# A nanobody against a peptidase M23 domain

The target is a peptidase M23 domain-containing protein from Spirochaetota.

Target sequence: MGGEPASTPAALLWPHPGKREALSGRITGALIYGQAGDRVLSVSTGLVVWVGPYRGFSRVVLIESENGYTYVYGGNEETLVAVGDRVRKGTQIGLLGRNAHQGIPQLYFLVYRDGVPVDPSQAPRS

Starting nanobody, numbered sequentially along the chain: QVQLQESGGGLVQPGGSLRLSCAASGTGLKLYVMGWYRQAPGKERELVASIIMGIVPSYAESVEGRFTISRDNVKNTLYLQMNSLKPEDTAMYYCRDEVSGSWGQGTQVTVSS

All structures and binding outcomes here are computed estimates, untested by experiment.

## CDR2 and the flanking loops

The first design carries S58G, which probably leaves the modeled binder holding the target less tightly than the starting reference does. In CDR2, Ser58 rests against target Tyr54 and hydrogen-bonds to the backbone of target Arg55. Glycine, with no side chain, loses that bond and only grazes the ring, which may explain the decline.

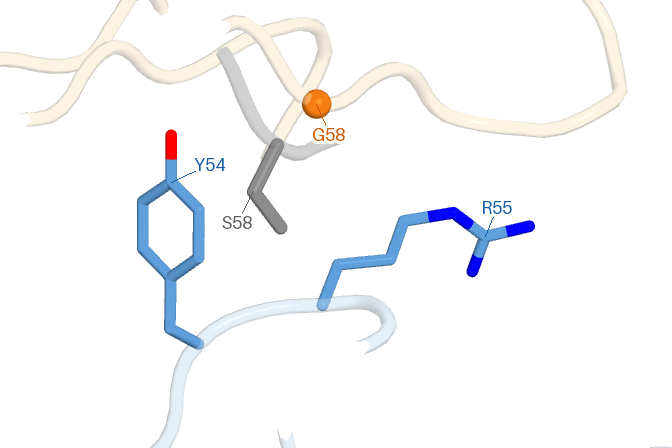
S58G beside target Tyr54 and Arg55, with the old side chain gray, the new one orange and target residues blue. Only one of the repeated predictions is pictured each time, with dashes for its possible hydrogen bonds; only those that persist from model to model count as bonds in the text.

Pairing V56Y in CDR2 with E98V in CDR3 is predicted to hurt binding. Tyr56 keeps valine's backbone hydrogen bond to target Tyr54 but trades target Phe57 for Arg26 and Ile27. Val98 hardly reaches target Trp50, against which glutamate lies. Despite new contacts from binder residues 52, 53 and 55, Ser58 also loses its hydrogen bond, and neither swap can be singled out.

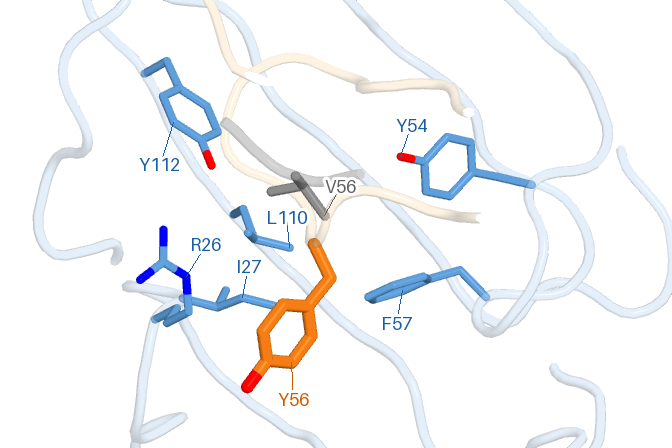
V56Y with target Arg26, Ile27, Tyr54, Phe57, Leu110 and Tyr112.

With Y32F and V33R in CDR1, predicted affinity sinks below the reference. The nanobody adopts a different pose. Position 32 leaves target Leu62 and Glu64 for Tyr54, Phe57, Leu110 and Tyr112, while position 33 moves from target Trp50 to Tyr112 and Pro117. Losing the hydroxyl that bonds to target Glu64, placing a long charged chain at Trp50, or both, could unsettle the original fit.

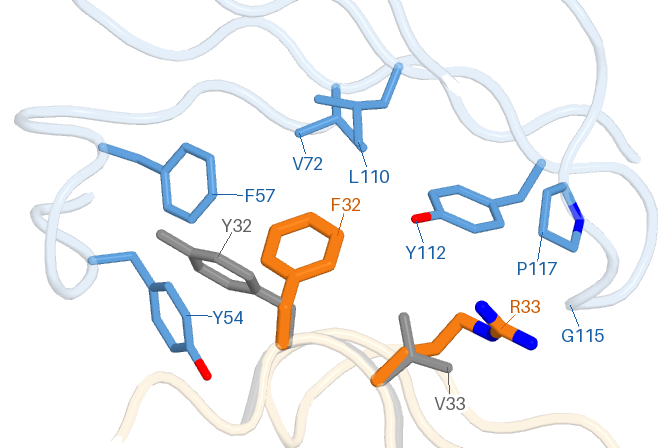
Y32F and V33R near target Tyr54, Phe57, Leu110, Tyr112 and Pro117, with the old binder laid onto the new pose.

The design combining K30R and S58A is a better predicted binder and becomes the reference. In CDR1, Arg30 keeps lysine's salt bridge to target Glu64 and also lies against that residue. Ala58 gives up serine's hydrogen bond but, unlike glycine, stays in contact with target Tyr54. The salt bridge to target Arg55 passes from the binder's own Glu64 to its Glu61. The gain cannot be divided between the swaps.

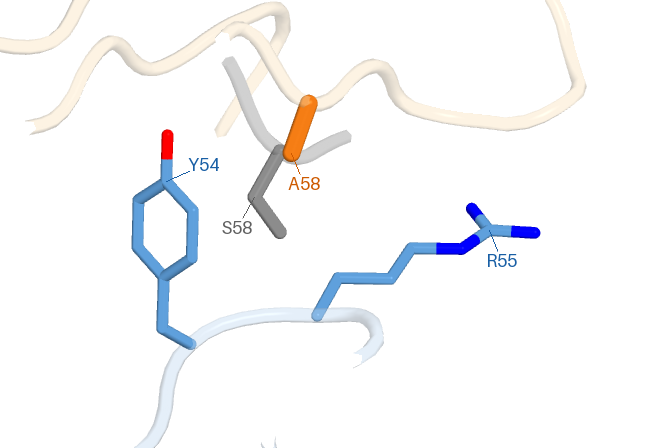
S58A beside target Tyr54 and Arg55.

## The CDR2 backbone along target Tyr54

In the model, S50T strongly disfavors binding. Binder Ser50 makes a backbone hydrogen bond to target Tyr54, whereas threonine only presses against it, and the bridge to target Arg55 returns to binder Glu64. Threonine's extra methyl group may prevent the close approach that the hydrogen bond needs.

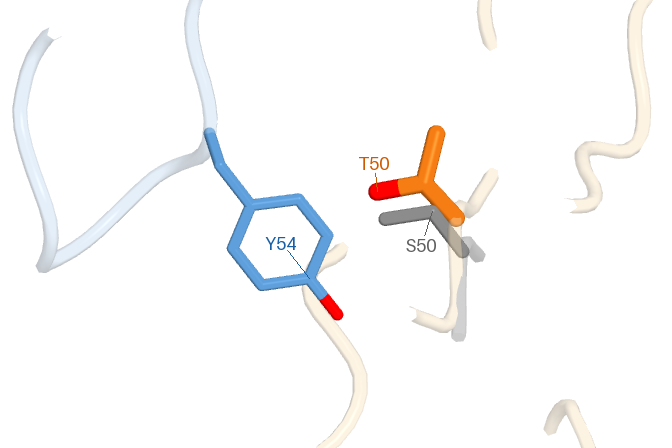
S50T beside target Tyr54.

S50P with A58R probably leaves the modeled binder gripping far less tightly. Pro50 touches target Tyr54 without serine's hydrogen bond, and Arg58 leaves that ring for target Arg55, another positive residue. Binder Ile52 loses its backbone bond to Tyr54, while Ile55 and Val56 lose contact with target Pro117 and Ile27, respectively. Either proline's rigidity or arginine's bulk and charge could dislodge the loop.

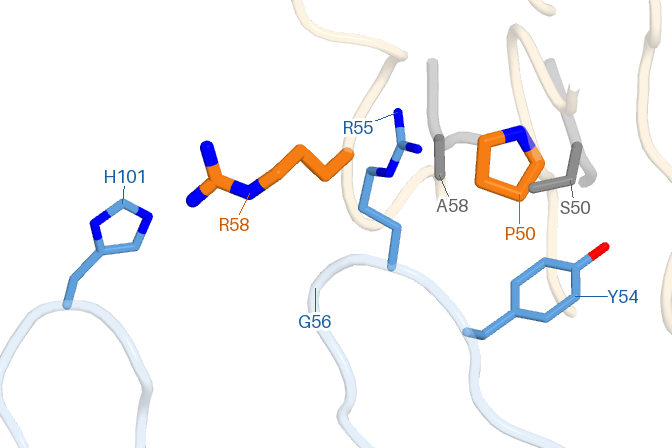
S50P and A58R with target Tyr54, Arg55, Gly56 and His101.

I51T is predicted to help binding greatly, and this design becomes the reference. Binder Ile51 only brushes target Tyr54, while Thr51 forms a backbone hydrogen bond to it. Neighboring Ile52 gains contact with target Phe57 and Val72, although Met53 leaves target Thr70. The smaller, more polar residue may act indirectly, by changing how CDR2 settles.

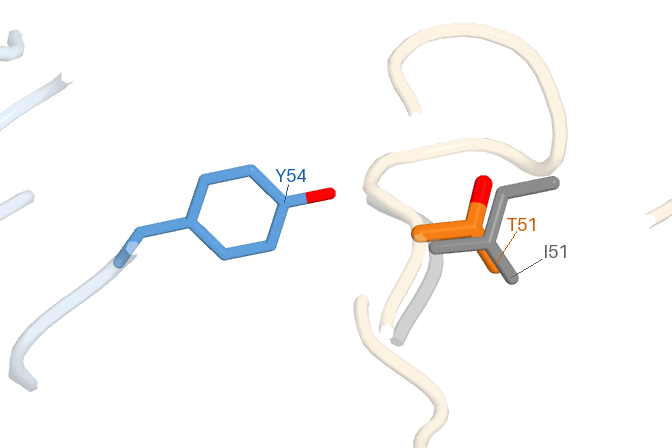
I51T beside target Tyr54.

The predicted affinity of the I52R variant falls far below the reference. Binder Ile52 bonds through the backbone to target Tyr54 and nestles among Tyr54, Phe57 and Val72. With arginine, no reliable pose emerges, so its contacts cannot be described. A long, charged side chain plausibly has no place in this hydrophobic patch.

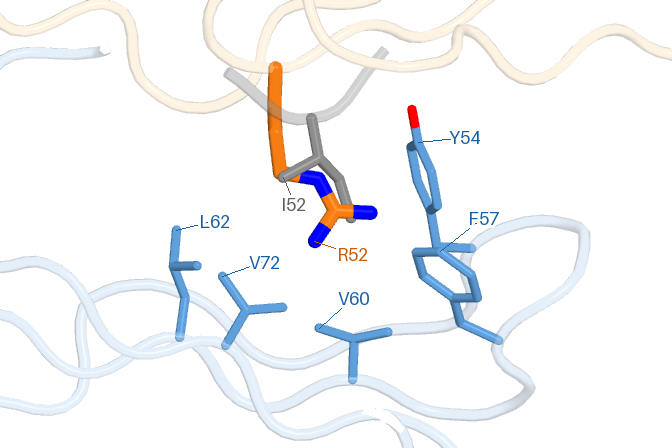
I52R with target Tyr54, Phe57, Val60, Leu62 and Val72.

The design reverting R30K and T51I together is a worse predicted binder than the reference. Lys30 still forms a salt bridge with target Glu64, and Ile51 here keeps the backbone bond to target Tyr54, so that bond alone cannot explain threonine's advantage. Binder Ile52 loses target Phe57 as Met53 regains target Thr70, but these shifts give no clear cause.

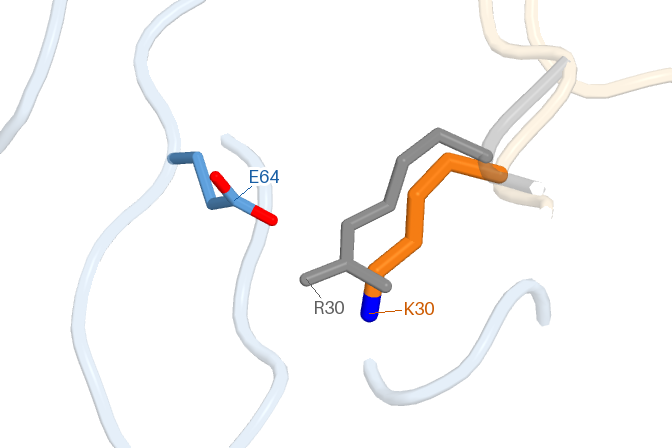
R30K beside target Glu64.

## Around target Glu64, Arg55 and Trp50

Together, Y32N and Y59R strongly disfavor binding in the model. Binder Tyr32 spreads over target Val49, Leu62, Glu64 and Thr70 and hydrogen-bonds to Glu64, a surface asparagine scarcely reaches. In CDR2, Tyr59 bonds to the backbone of target Arg55, whereas Arg59 brings a like charge near it. Binder Ser50 and Ile52 also lose packing. Both swaps look costly, though this design cannot separate them.

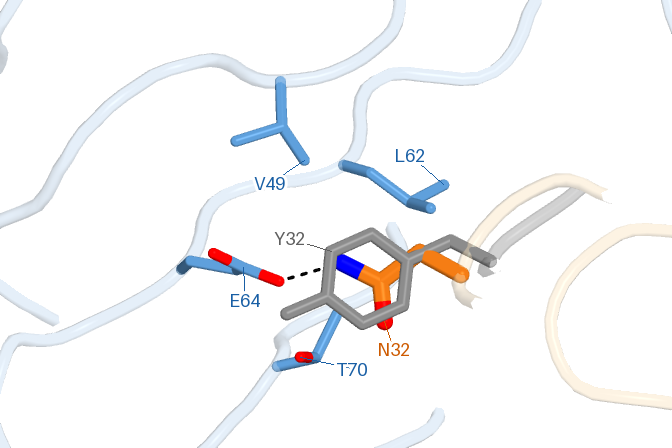
Y32N with target Val49, Leu62, Glu64 and Thr70.

E98Y probably leaves the modeled binder holding on far less tightly. The new CDR3 tyrosine lies against target Trp50, as glutamate does, and binder Val33 gains contact with target Tyr54. These contacts do not explain the loss, which shows that adding an aromatic ring beside a tryptophan is no guarantee of improvement.

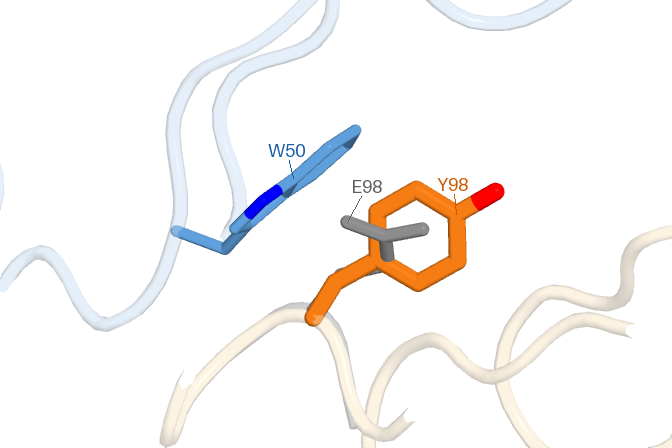
E98Y beside target Trp50.

Y32N on its own is predicted to hurt binding severely. This time Asn32 keeps the hydrogen bond to target Glu64, but tyrosine's packing across Val49, Leu62, Glu64 and Thr70 is gone. Binder Ile52 also leaves target Phe57, while Met53 picks up Thr70. The hydrogen bond is apparently insufficient without the ring's broad surface.

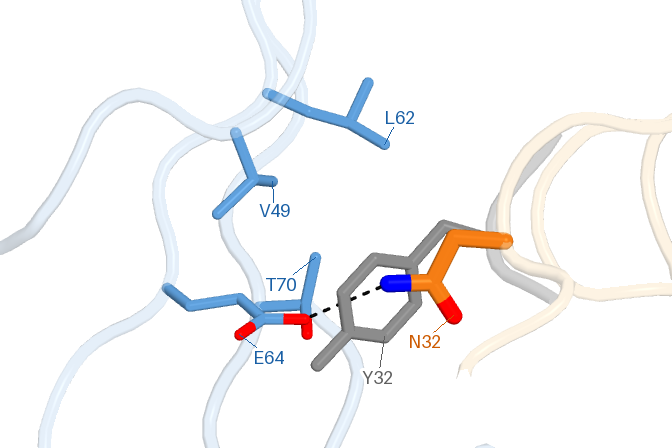
Y32N, as a single swap, with target Val49, Leu62, Glu64 and Thr70.

## CDR2 between target Tyr54 and Tyr112

The A58V variant's predicted affinity drops far below the reference. Valine touches target Arg55 as well as Tyr54, alanine's partner. However, binder Ser50 no longer packs against Tyr54, and Ile52 loses target Phe57 and Val72. The branched side chain may wedge CDR2 away, suggesting that position 58 suits a small side chain.

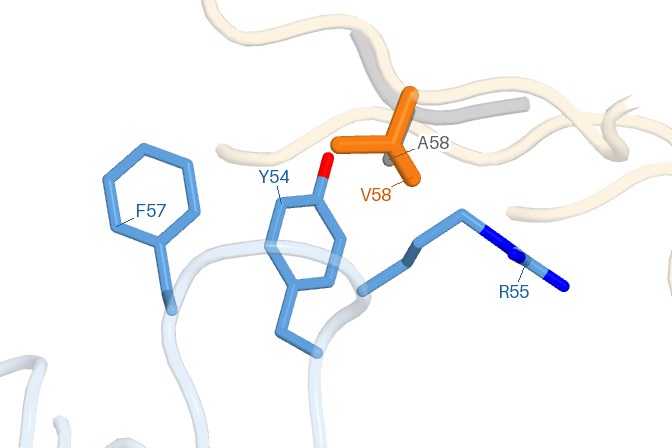
A58V with target Tyr54, Arg55 and Phe57.

The M53I design is a much worse predicted binder than the reference. Both side chains contact target Tyr112, but with isoleucine, binder Ile52 loses target Phe57 and Ile55 loses target Pro117. Methionine's flexible, unbranched chain may fit where a branch near the backbone displaces its neighbors.

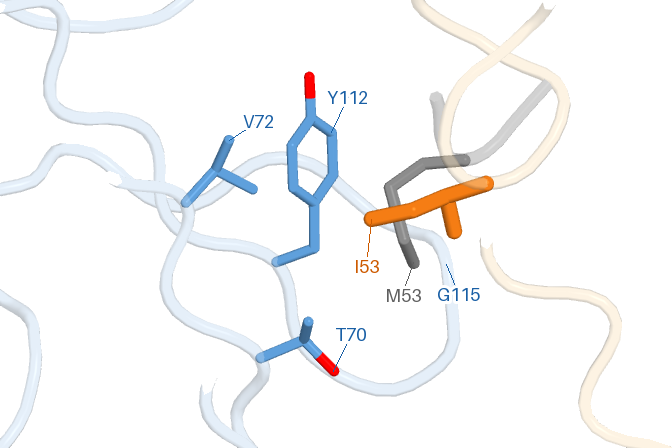
M53I with target Thr70, Val72, Tyr112 and Gly115.

In the model, I55D favors binding, and this design becomes the reference. Binder Ile55 lies against target Tyr112 and Pro117. Aspartate gives up Pro117 but stays against Tyr112 and adds a hydrogen bond to it, a plausible source of the gain. Binder Ile52 exchanges target Phe57 for Val60, and contact with target Thr70 passes from Tyr32 to Met53. The Ile52 contact with Phe57 thus appears dispensable.

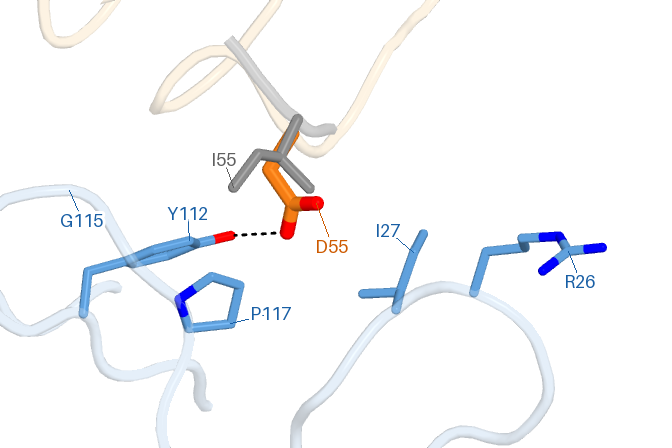
I55D with target Arg26, Ile27, Tyr112, Gly115 and Pro117.

Y32I with I52K probably leaves the modeled binder attached far less tightly. In the reference, Tyr32 covers target Val49 and Leu62 and bonds to Glu64, while Ile52 sits among target Tyr54, Val60 and Val72. The variant yields no trustworthy pose. Removing the ring and introducing a charge into the hydrophobic patch each echo earlier losses, but their shares are unknown.

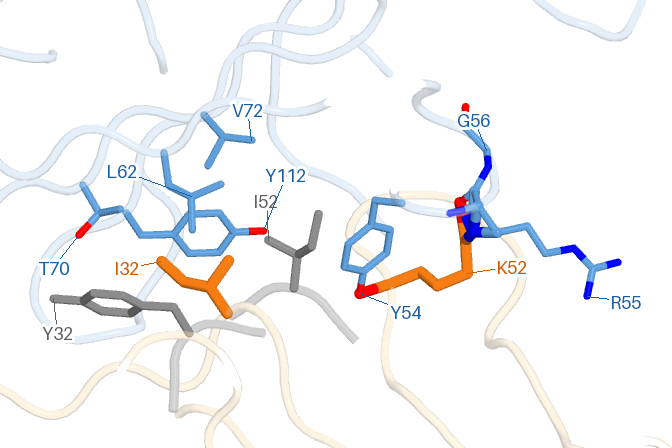
Y32I and I52K with target Tyr54, Arg55, Gly56, Leu62, Thr70, Val72 and Tyr112.

## What the target asks of a binder

The best design carries K30R, I51T, I55D and S58A. Its interface is modeled with confidence, and it is predicted to bind far better than the starting nanobody.

Final sequence: QVQLQESGGGLVQPGGSLRLSCAASGTGLRLYVMGWYRQAPGKERELVASTIMGDVPAYAESVEGRFTISRDNVKNTLYLQMNSLKPEDTAMYYCRDEVSGSWGQGTQVTVSS

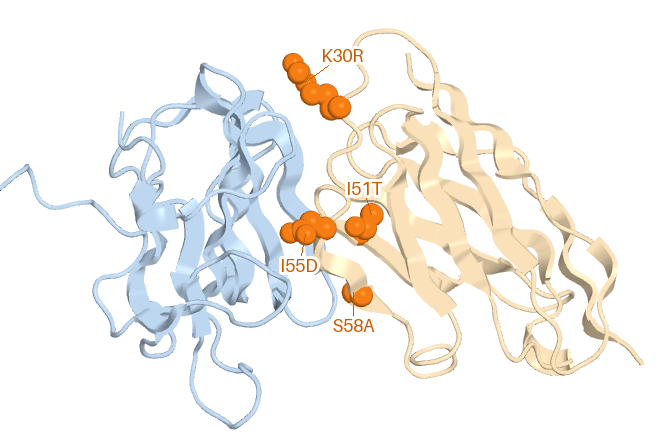
The final complex, with the target pale blue, the binder pale orange and side chains that differ from the start as orange spheres.

The predictions favor a CDR2 held close along target Tyr54, with backbone hydrogen bonds from binder positions 50, 51, 52 and 56, and another from Tyr59 to target Arg55. They prefer small residues at 50 and 58, serine and alanine, and threonine over isoleucine at 51. Position 52 suits hydrophobic isoleucine against target Tyr54, Val60 and Val72. At target Tyr112, flexible Met53 and hydrogen-bonding Asp55 fare best.

In CDR1, the predictions favor Tyr32, which both covers target Val49 and Leu62 and bonds to target Glu64. A positive residue at 30 pairs with the same glutamate, though arginine's advantage over lysine is never isolated. Binder Val33, Glu98 and Val99 rest against target Trp50.

The models argue against a positive charge at 52, branching at 50, 53 or 58, glycine at 58, loss of the tyrosine at 32, and tyrosine at 98. Proline at 50, tyrosine at 56, valine at 98 and arginine at 33, 58 or 59 appear only in unfavorable pairs, so the case against each is less certain.